Scientist: The starting design is a 91-residue minibinder against a hemerythrin domain-containing protein from a Rhodocyclaceae bacterium.

Target: MFRPAIDPMRLPSVGDEKLDAQHRVLLQLGLEASTELGHTFDRSAHRLLNNLVEAIEDHFETEERKLAAVGYPDLDAHRQLHLEVQEKVADLLLNASLGNCSPVEITKLVLNWVEDHVRNADLPYAEFLERAHRACETV

Starting binder: MSIKEVIKEQGKKEVREYLPDTFEAVYRMFMREIRRMEEDLEELKKALEESGGDEELKKRVEKLEKEIADVKRRAEKRLEKIREALEEVDQ

Predicted starting complex, target first:
């Protein structure tokens, strides 16, 4: 039985509704994939994993664009973290497509990474976003 | 042919069906990052030109050019592995 360690509704907010919704979508897709994936990599598993990959790409693009727009000073370091995981995800997708990696292990790795990233890398920018939004309001 | 070999052959047929989609996903992931980095490079080169050749900006341009080349090389390496895997399954 899968025991979920991550509840999408328990992720902390970064103060941006769209980014918060995307974080929840990533975890929900990962949980769905972990529930649907068996021991073999079939067409349904491949599509679920590709949906997760696309959601990750869309989220990184949206997040980086919003942080760039407000001049977040640590954006380069944040982008480096995104690139590192994208390369790991590419390797996992390739290995799973070749039957060399358990699909459920992939989703567990991604789910744990998403939660750690939100708490440790995304939350630090939340204060910066709030200050930028207030600065725009006063003008 | 053993049961284990039959299962392996069925897995090869499924992998062949999915490898083009895997190629596209890997390609798209890397191309988005590369395009973003190339846009940053274009802005940095513009700043360098406007500065009249500032040495710090020149170093930043050279560093970013190397980073882009590295990402492209890593992307090509993975895409080649997918292509090679597709050829092996077809045999």
């Amino acid at each position: 039985m899968f025991r979920p360690a991550i509840d999408p509704m328990r992720l902390p907010s970064v103060g941006d509704e769209k980014l918060d919704a995307q974080h929840r979508v990533l975890l929900q897709l990962g949980l769905e994939a972990s529930t649907e994936l068996g021991h073999t990599f079939d067409r349904s598993a491949h599509r679920l994993l590709n949906n997760l990959v696309e959601a990750i790409e869309d989220h990184f693009e949206t997040e980086e664009r919003k942080l760039a727009a407000v001049g977040y000073p640590d954006l380069d370091a944040h982008r480096q973290l995104h690139l590192e995981v994208q390369e790991k995800v590419a390797d996992l997708l390739l290995n799973a497509s070749l039957g060399n990696c358990s699909p459920v292990e992939i989703t567990k790795l991604v789910l744990n990474w998403v939660e750690d990233h939100v708490r440790n890398a995304d939350l630090p920018y939340a204060e910066f976003l709030e200050r930028a939004h207030r600065a725009c309001e006063t003008v | 042919m053993s049961i284990k070999e039959v299962i392996k052959e069925q897995g090869k047929k499924e992998v062949r069906e999915y490898l083009p989609d895997t190629f596209e996903a890997v390609y798209r992931m890397f191309m988005r990052e590369i395009r973003r980095m190339e846009e940053d490079l274009e802005e940095l080169k513009k700043a360098l030109e406007e500065s009249g050749g500032d040495e710090e900006l020149k170093k930043r341009v050279e560093k970013l050019e190397k980073e882009i080349a590295d990402v492209k090389r890593r992307a090509e390496k993975r895409l080649e592995k997918i292509r090679e895997a597709l050829e092996e399954v077809d045999q």

How does it sit?

Colleague: Binder helix 2 runs along a mostly helical face of the target, with Y18 by the target's F41 to H46, and V26, M29 and F30 around its Q86, E87 and A90. Helix 3 adds salt bridges to the target's E87 and D91. All structures and binding effects here are predictions, so experiments could tell a different story.

Scientist: With this design as the template, does the V26→M variant, in helix 2, lose affinity?

Colleague: Yes, predicted affinity is lost. Both side chains rest on the target's A90, but binder V15 loses touch with target L98. The longer methionine may fit this spot less well.

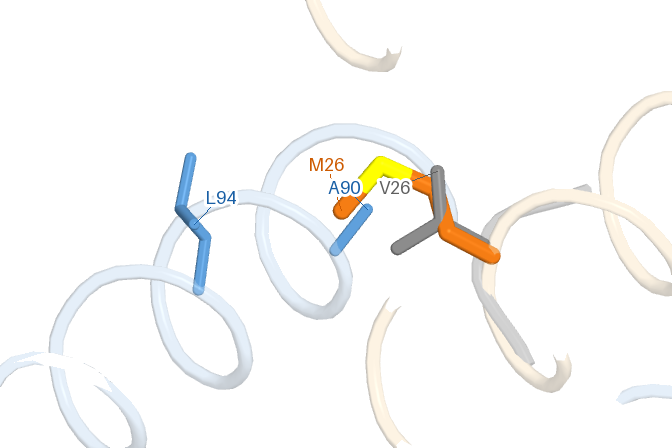
V26→M near target A90 and L94, with the old side chain gray, the new one orange and target residues blue. Here and below, any dashes link polar atoms that lie close in one sampled model; some don't hold up in repeat predictions, and the text doesn't count them.

Scientist: Might M29→E, also in helix 2, be expected to bind more poorly?

Colleague: Yes, far poorer binding is expected, and no reliable bound arrangement emerges. Methionine lies against the target's V53, E57, Q86 and A90. Glutamate would put a negative charge in that partly nonpolar patch, beside acidic E57, which probably costs dearly.

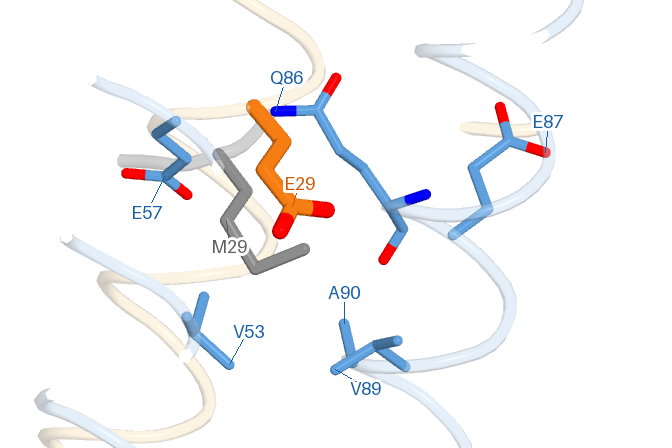
M29→E with target V53, E57, Q86 and A90.

Scientist: Does V6→S in helix 1 make the binder stickier?

Colleague: Yes, it is predicted to be stickier. Valine has no lasting partner, whereas serine's hydroxyl hydrogen-bonds to N100 in a target loop. Binder L19 and T22 also gain contact with target L98 and L94, respectively. S6 enters the template.

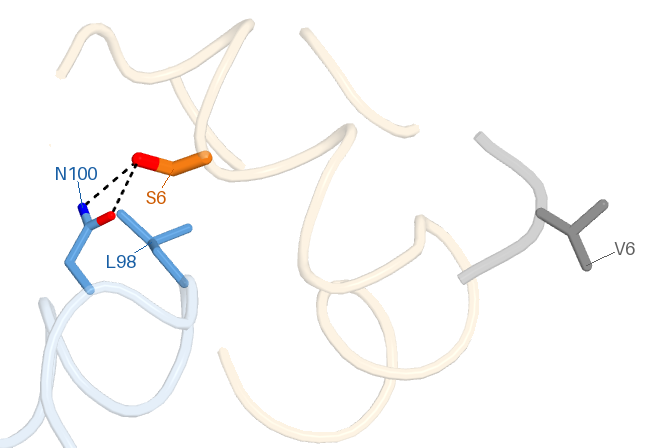
V6→S with target L98 and N100, the old binder overlaid on the new pose.

Scientist: Does the F30→K variant, in helix 2, lose affinity?

Colleague: Yes, the predicted loss is large, and the binder's placement becomes uncertain. Phenylalanine leans on the target's E87. Lysine might seem a natural partner for glutamate, but the broad nonpolar ring apparently matters more than an opposite charge.

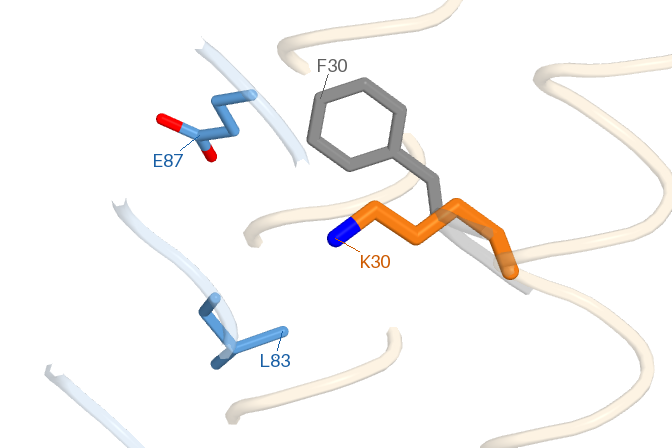
F30→K with target L83 and E87.

Scientist: Might Q10→S, R28→K, F30→M and R78→D, spread over helices 1 to 3, be expected to weaken binding?

Colleague: Yes, much poorer binding is expected, with no dependable docking. In the template, Q10 has no regular partner, R28 pairs with target E57, F30 meets target E87, and R78 pairs with target E87 and D91. Aspartate facing those acids could be repelled, but this step cannot isolate a cause.

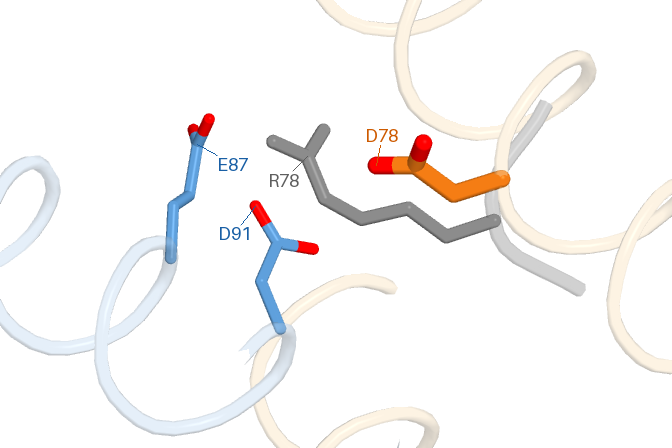
R78→D with target E87 and D91, the variant overlaid on the earlier pose.

Scientist: Does E67→I in helix 3 make it stickier?

Colleague: Yes, stickier by prediction. Glutamate has no consistent contact and isoleucine only grazes the target's Q80, so direct contact explains little. Elsewhere, binder F30 gains target A90 and binder R28 pairs with target E54, while the new L19 and T22 contacts fade. Removing a charge near an acidic surface may help. I67 is carried forward.

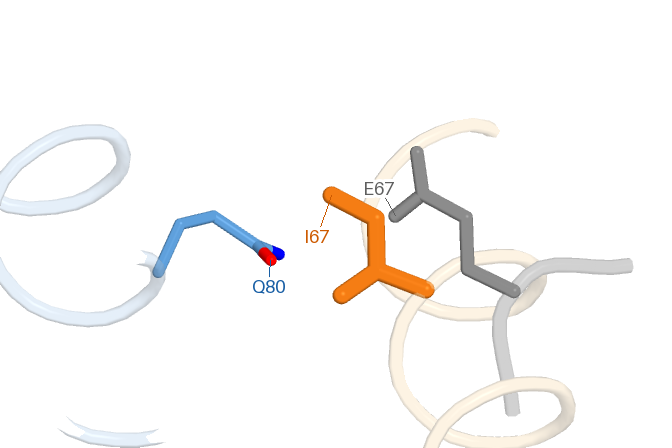
E67→I with target Q80.

Scientist: Does the M29→V variant lose affinity?

Colleague: Yes, modelled affinity falls. Methionine here reaches the target's Q86, V89 and A90, whereas valine reaches only Q86. Binder V26 and F30 also lose A90. Being nonpolar seems insufficient without the length.

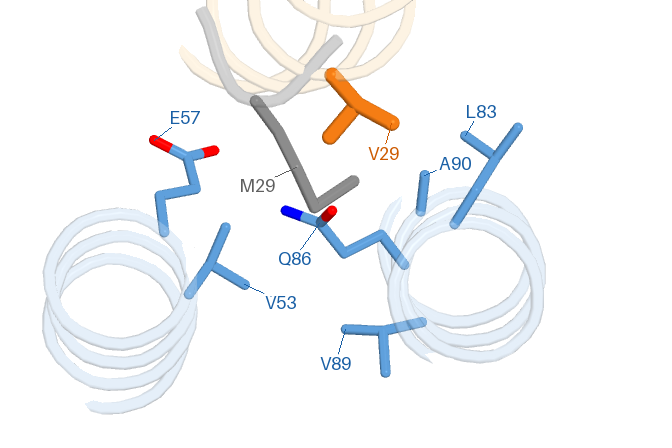
M29→V with target Q86, V89 and A90.

Scientist: Might Q10→F in helix 1 be expected to bind more poorly?

Colleague: No, it should bind better, according to the prediction. Glutamine now hydrogen-bonds to the target's F41 backbone and touches its L98. Phenylalanine gives up that bond but spreads over target S97, L98 and G99, plausibly burying more surface. The template takes F10.

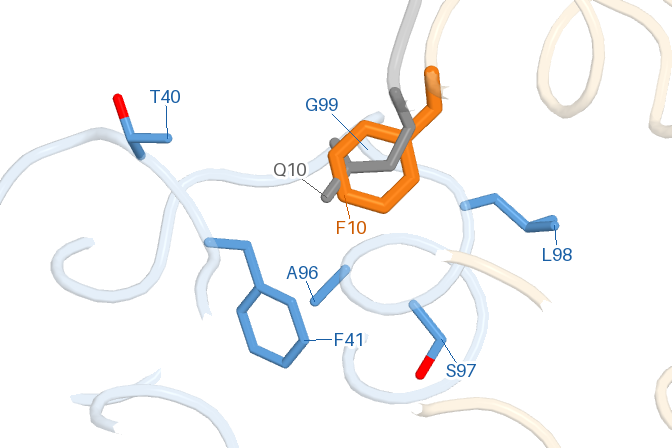
Q10→F with target F41, S97, L98 and G99.

Scientist: Do F10→L in helix 1 and E14→K, Y18→N and E33→L in helix 2 make it stickier?

Colleague: No, it is predicted to be about equally sticky. L10 keeps only target L98, while K14 gains a hydrogen bond to the target's F41 backbone. N18 trades tyrosine's contacts with target D42 and R43 for hydrogen bonds to H46 and the S97 backbone. L33 retains target L83 but loses glutamate's polar links. Gains and losses may cancel, and the template stands.

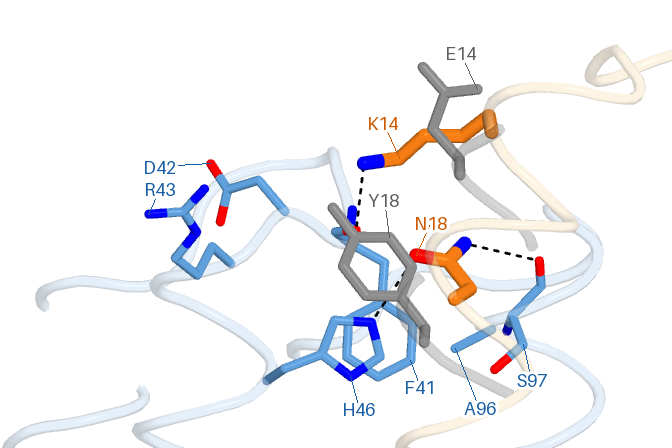
Y18→N and E14→K with target F41, R43, H46 and S97.

Scientist: Does the E39→I variant, in helix 2, lose affinity?

Colleague: No, predicted affinity is preserved. Glutamate's salt bridge to the target's R65 disappears, and isoleucine finds no partner. That peripheral pair seems to add little, so the template stays.

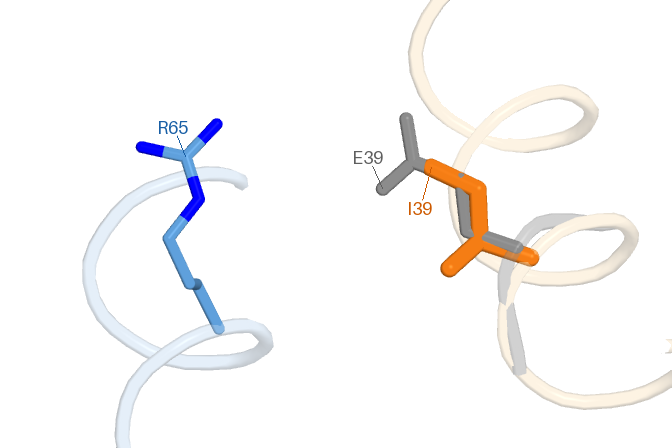
E39→I with target R65.

Scientist: Might E33→K be expected to bind more poorly?

Colleague: No, similar binding is expected. Glutamate pairs with the target's R79 but sits near its E64. Lysine pairs with E64 instead and keeps the hydrogen bond to target Q86. With both charges nearby, either sign appears acceptable. The template keeps E33.

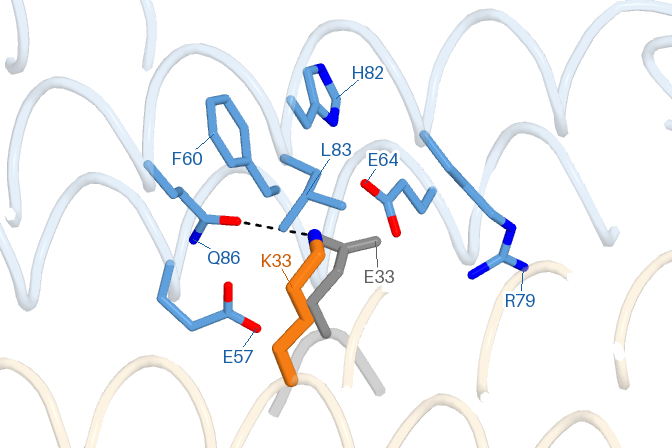
E33→K with target E64, R79, L83 and Q86.

Scientist: Do A25→N, R28→H and M29→K in helix 2, with I82→W in helix 3, make it stickier?

Colleague: No, far less sticky in the model, and the binder shifts. N25 brushes target E57 instead of N50, H28 loses arginine's bridge to target E54, K29 pairs with target E64, and W82 meets target A90 instead of L94. Binder S6 and F10 lose contacts around the target's loop. No single substitution can be blamed.

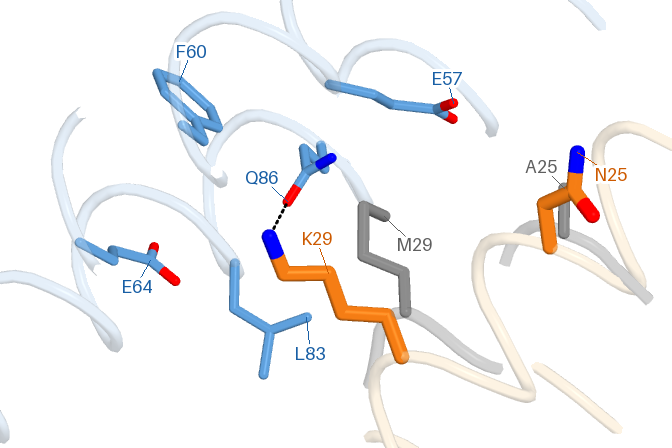
M29→K and A25→N with target E57, E64 and Q86, the old binder overlaid on the new pose.

Scientist: Does the T22→K variant, in helix 2, lose affinity?

Colleague: Yes, computed affinity drops sharply. Threonine touches the target's L93 and hydrogen-bonds to its S97. Lysine keeps L93 but bonds to target H46 and N50 instead, and binder R32 and E33 lose salt bridges. A long, charged side chain probably fits badly where a compact one sat.

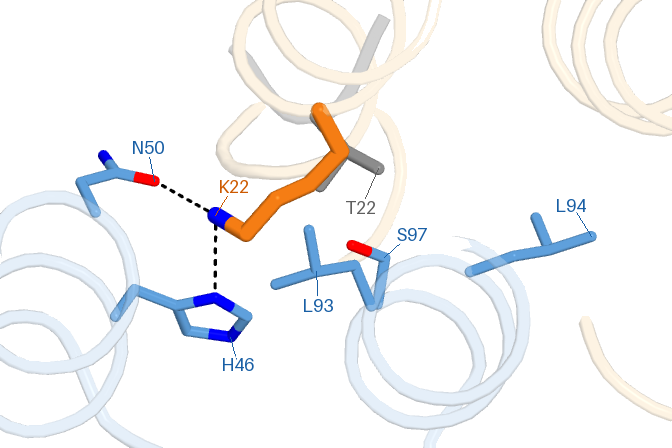
T22→K with target H46, N50, L93 and S97.

Scientist: Might M37→F in helix 2 be expected to bind more poorly?

Colleague: No, the prediction is for similar binding. Both side chains lie against the target's R79, and salt bridges elsewhere come and go. The ring offers no evident advantage, so M37 remains.

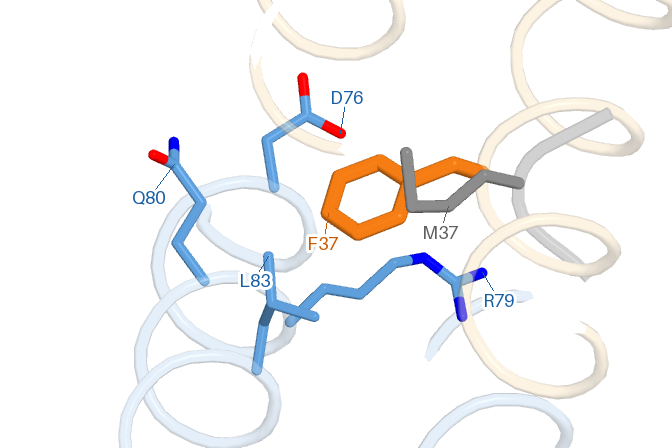
M37→F with target D76, R79, Q80 and L83.

Scientist: Does R74→N in helix 3 make it stickier?

Colleague: No, modelled stickiness is about equal. Arginine's salt bridge to the target's E87 becomes a hydrogen bond, and binder R78 loses its own bridge to E87. A neutral polar partner seems sufficient, though the template retains R74.

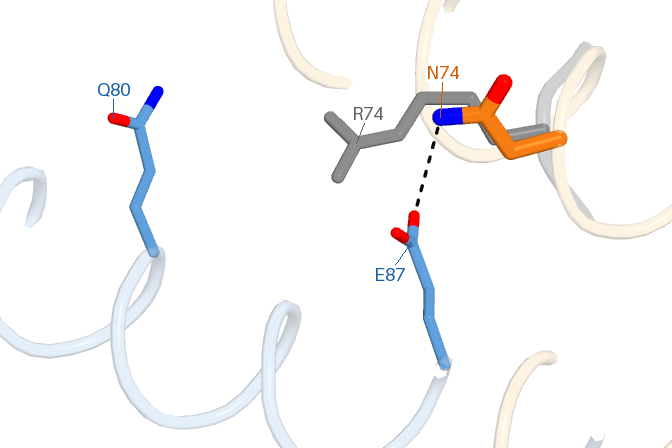
R74→N with target Q80 and E87.

Scientist: Does the variant with E14→K, D21→F and A25→S in helix 2 and R78→H in helix 3 lose affinity?

Colleague: No, it gains predicted affinity. Position 14 has no stable partner either way. F21 meets target H46 as aspartate does, but with an aromatic face. S25 hydrogen-bonds to target N50, which alanine merely skims. H78 gives up arginine's salt bridges but touches target E87 and A90 and hydrogen-bonds to D91. The credit cannot be divided, and all of them join the template.

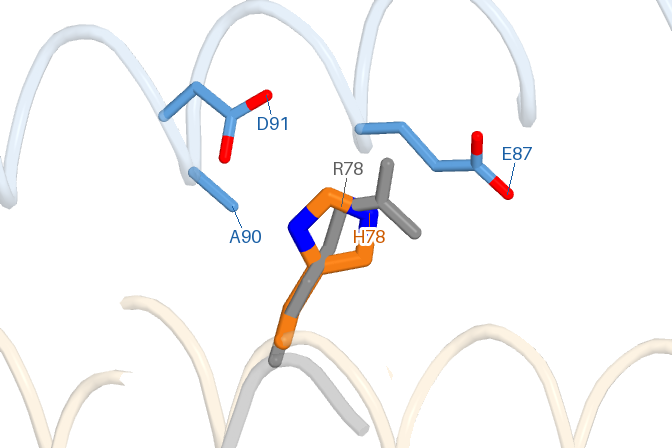
R78→H with target E87, A90 and D91.

Scientist: Might K81→M in helix 3 be expected to bind more poorly?

Colleague: No, similar binding is expected. A salt bridge to the target's D91 gives way to nonpolar contact with its L94, apparently an even exchange. K81 stays.

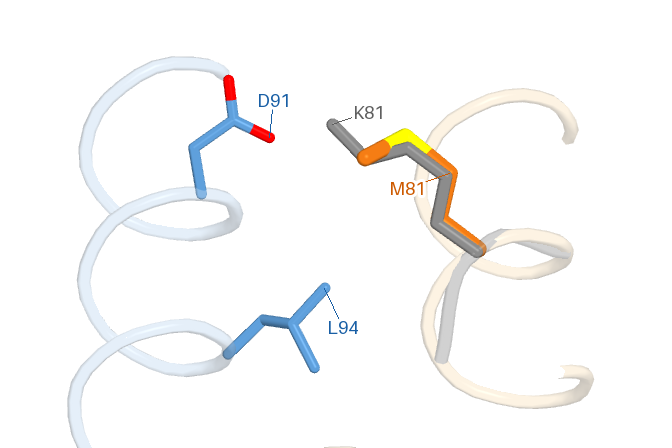
K81→M with target D91 and L94.

Scientist: Does Y18→N alone make it stickier?

Colleague: No, about equally sticky by prediction. Asparagine loses target D42 and R43 but hydrogen-bonds to H46 and the backbones of F41 and S97. Those bonds may compensate for the missing ring. The template keeps Y18.

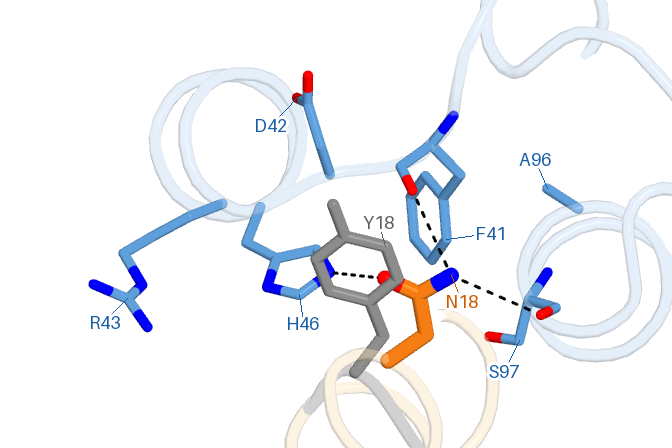
Y18→N with target F41, R43, H46 and S97.

Scientist: Does the V26→P variant lose affinity?

Colleague: Yes, a large loss is predicted. Proline still touches the target's A90, though binder Y18 loses target R43. Lacking a backbone amide hydrogen, proline probably distorts helix 2. The substitution is dropped.

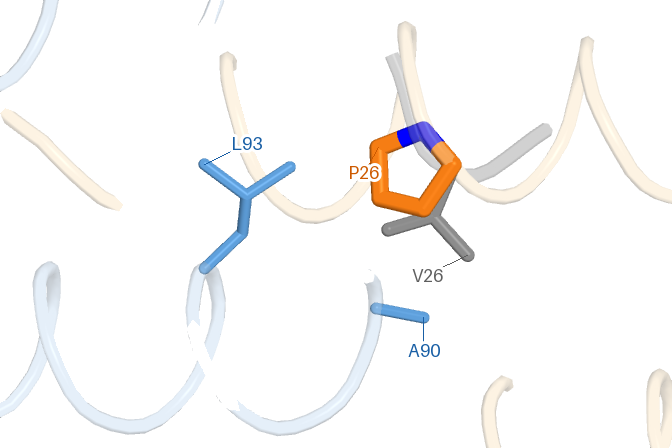
V26→P with target A90 and L93.

Scientist: Which design comes out best overall?

Colleague: The template carrying V6→S, Q10→F, E14→K, D21→F, A25→S, E67→I and R78→H. It is predicted to bind far better than the start, with a confidently modelled interface.

Final binder: MSIKESIKEFGKKKVREYLPFTFESVYRMFMREIRRMEEDLEELKKALEESGGDEELKKRVEKLEKIIADVKRRAEKHLEKIREALEEVDQ

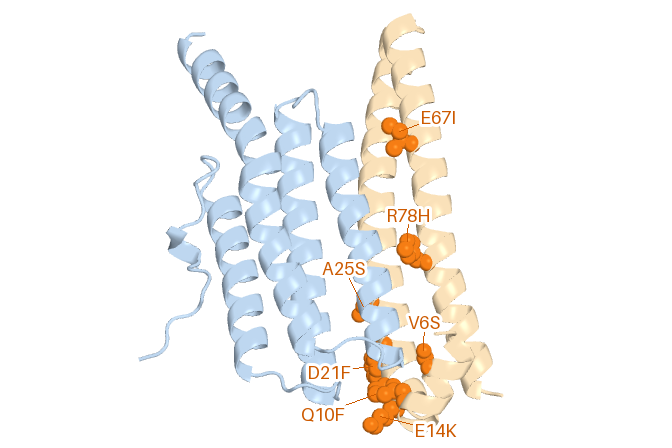
The final complex, with the target pale blue, the binder pale orange and side chains changed from the start as orange spheres.

Scientist: What does this target want from a binder?

Colleague: The predictions favor an intact helix 2 with compact threonine at 22 by target L93 and S97, valine at 26 against A90, long nonpolar methionine at 29 by Q86 and V89, and an aromatic ring at 30 over E87. In helix 1 they favor serine at 6 for target N100 and phenylalanine at 10 over S97 to G99. Isoleucine is preferred to glutamate at binder position 67, while K14, F21, S25 and H78 are supported only as a group.

Binder positions 18, 33, 37, 39, 74 and 81 tolerate the alternatives tried. The predictions argue against charge at 22, 29 or 30, a shorter side chain at 29, and methionine or proline at 26.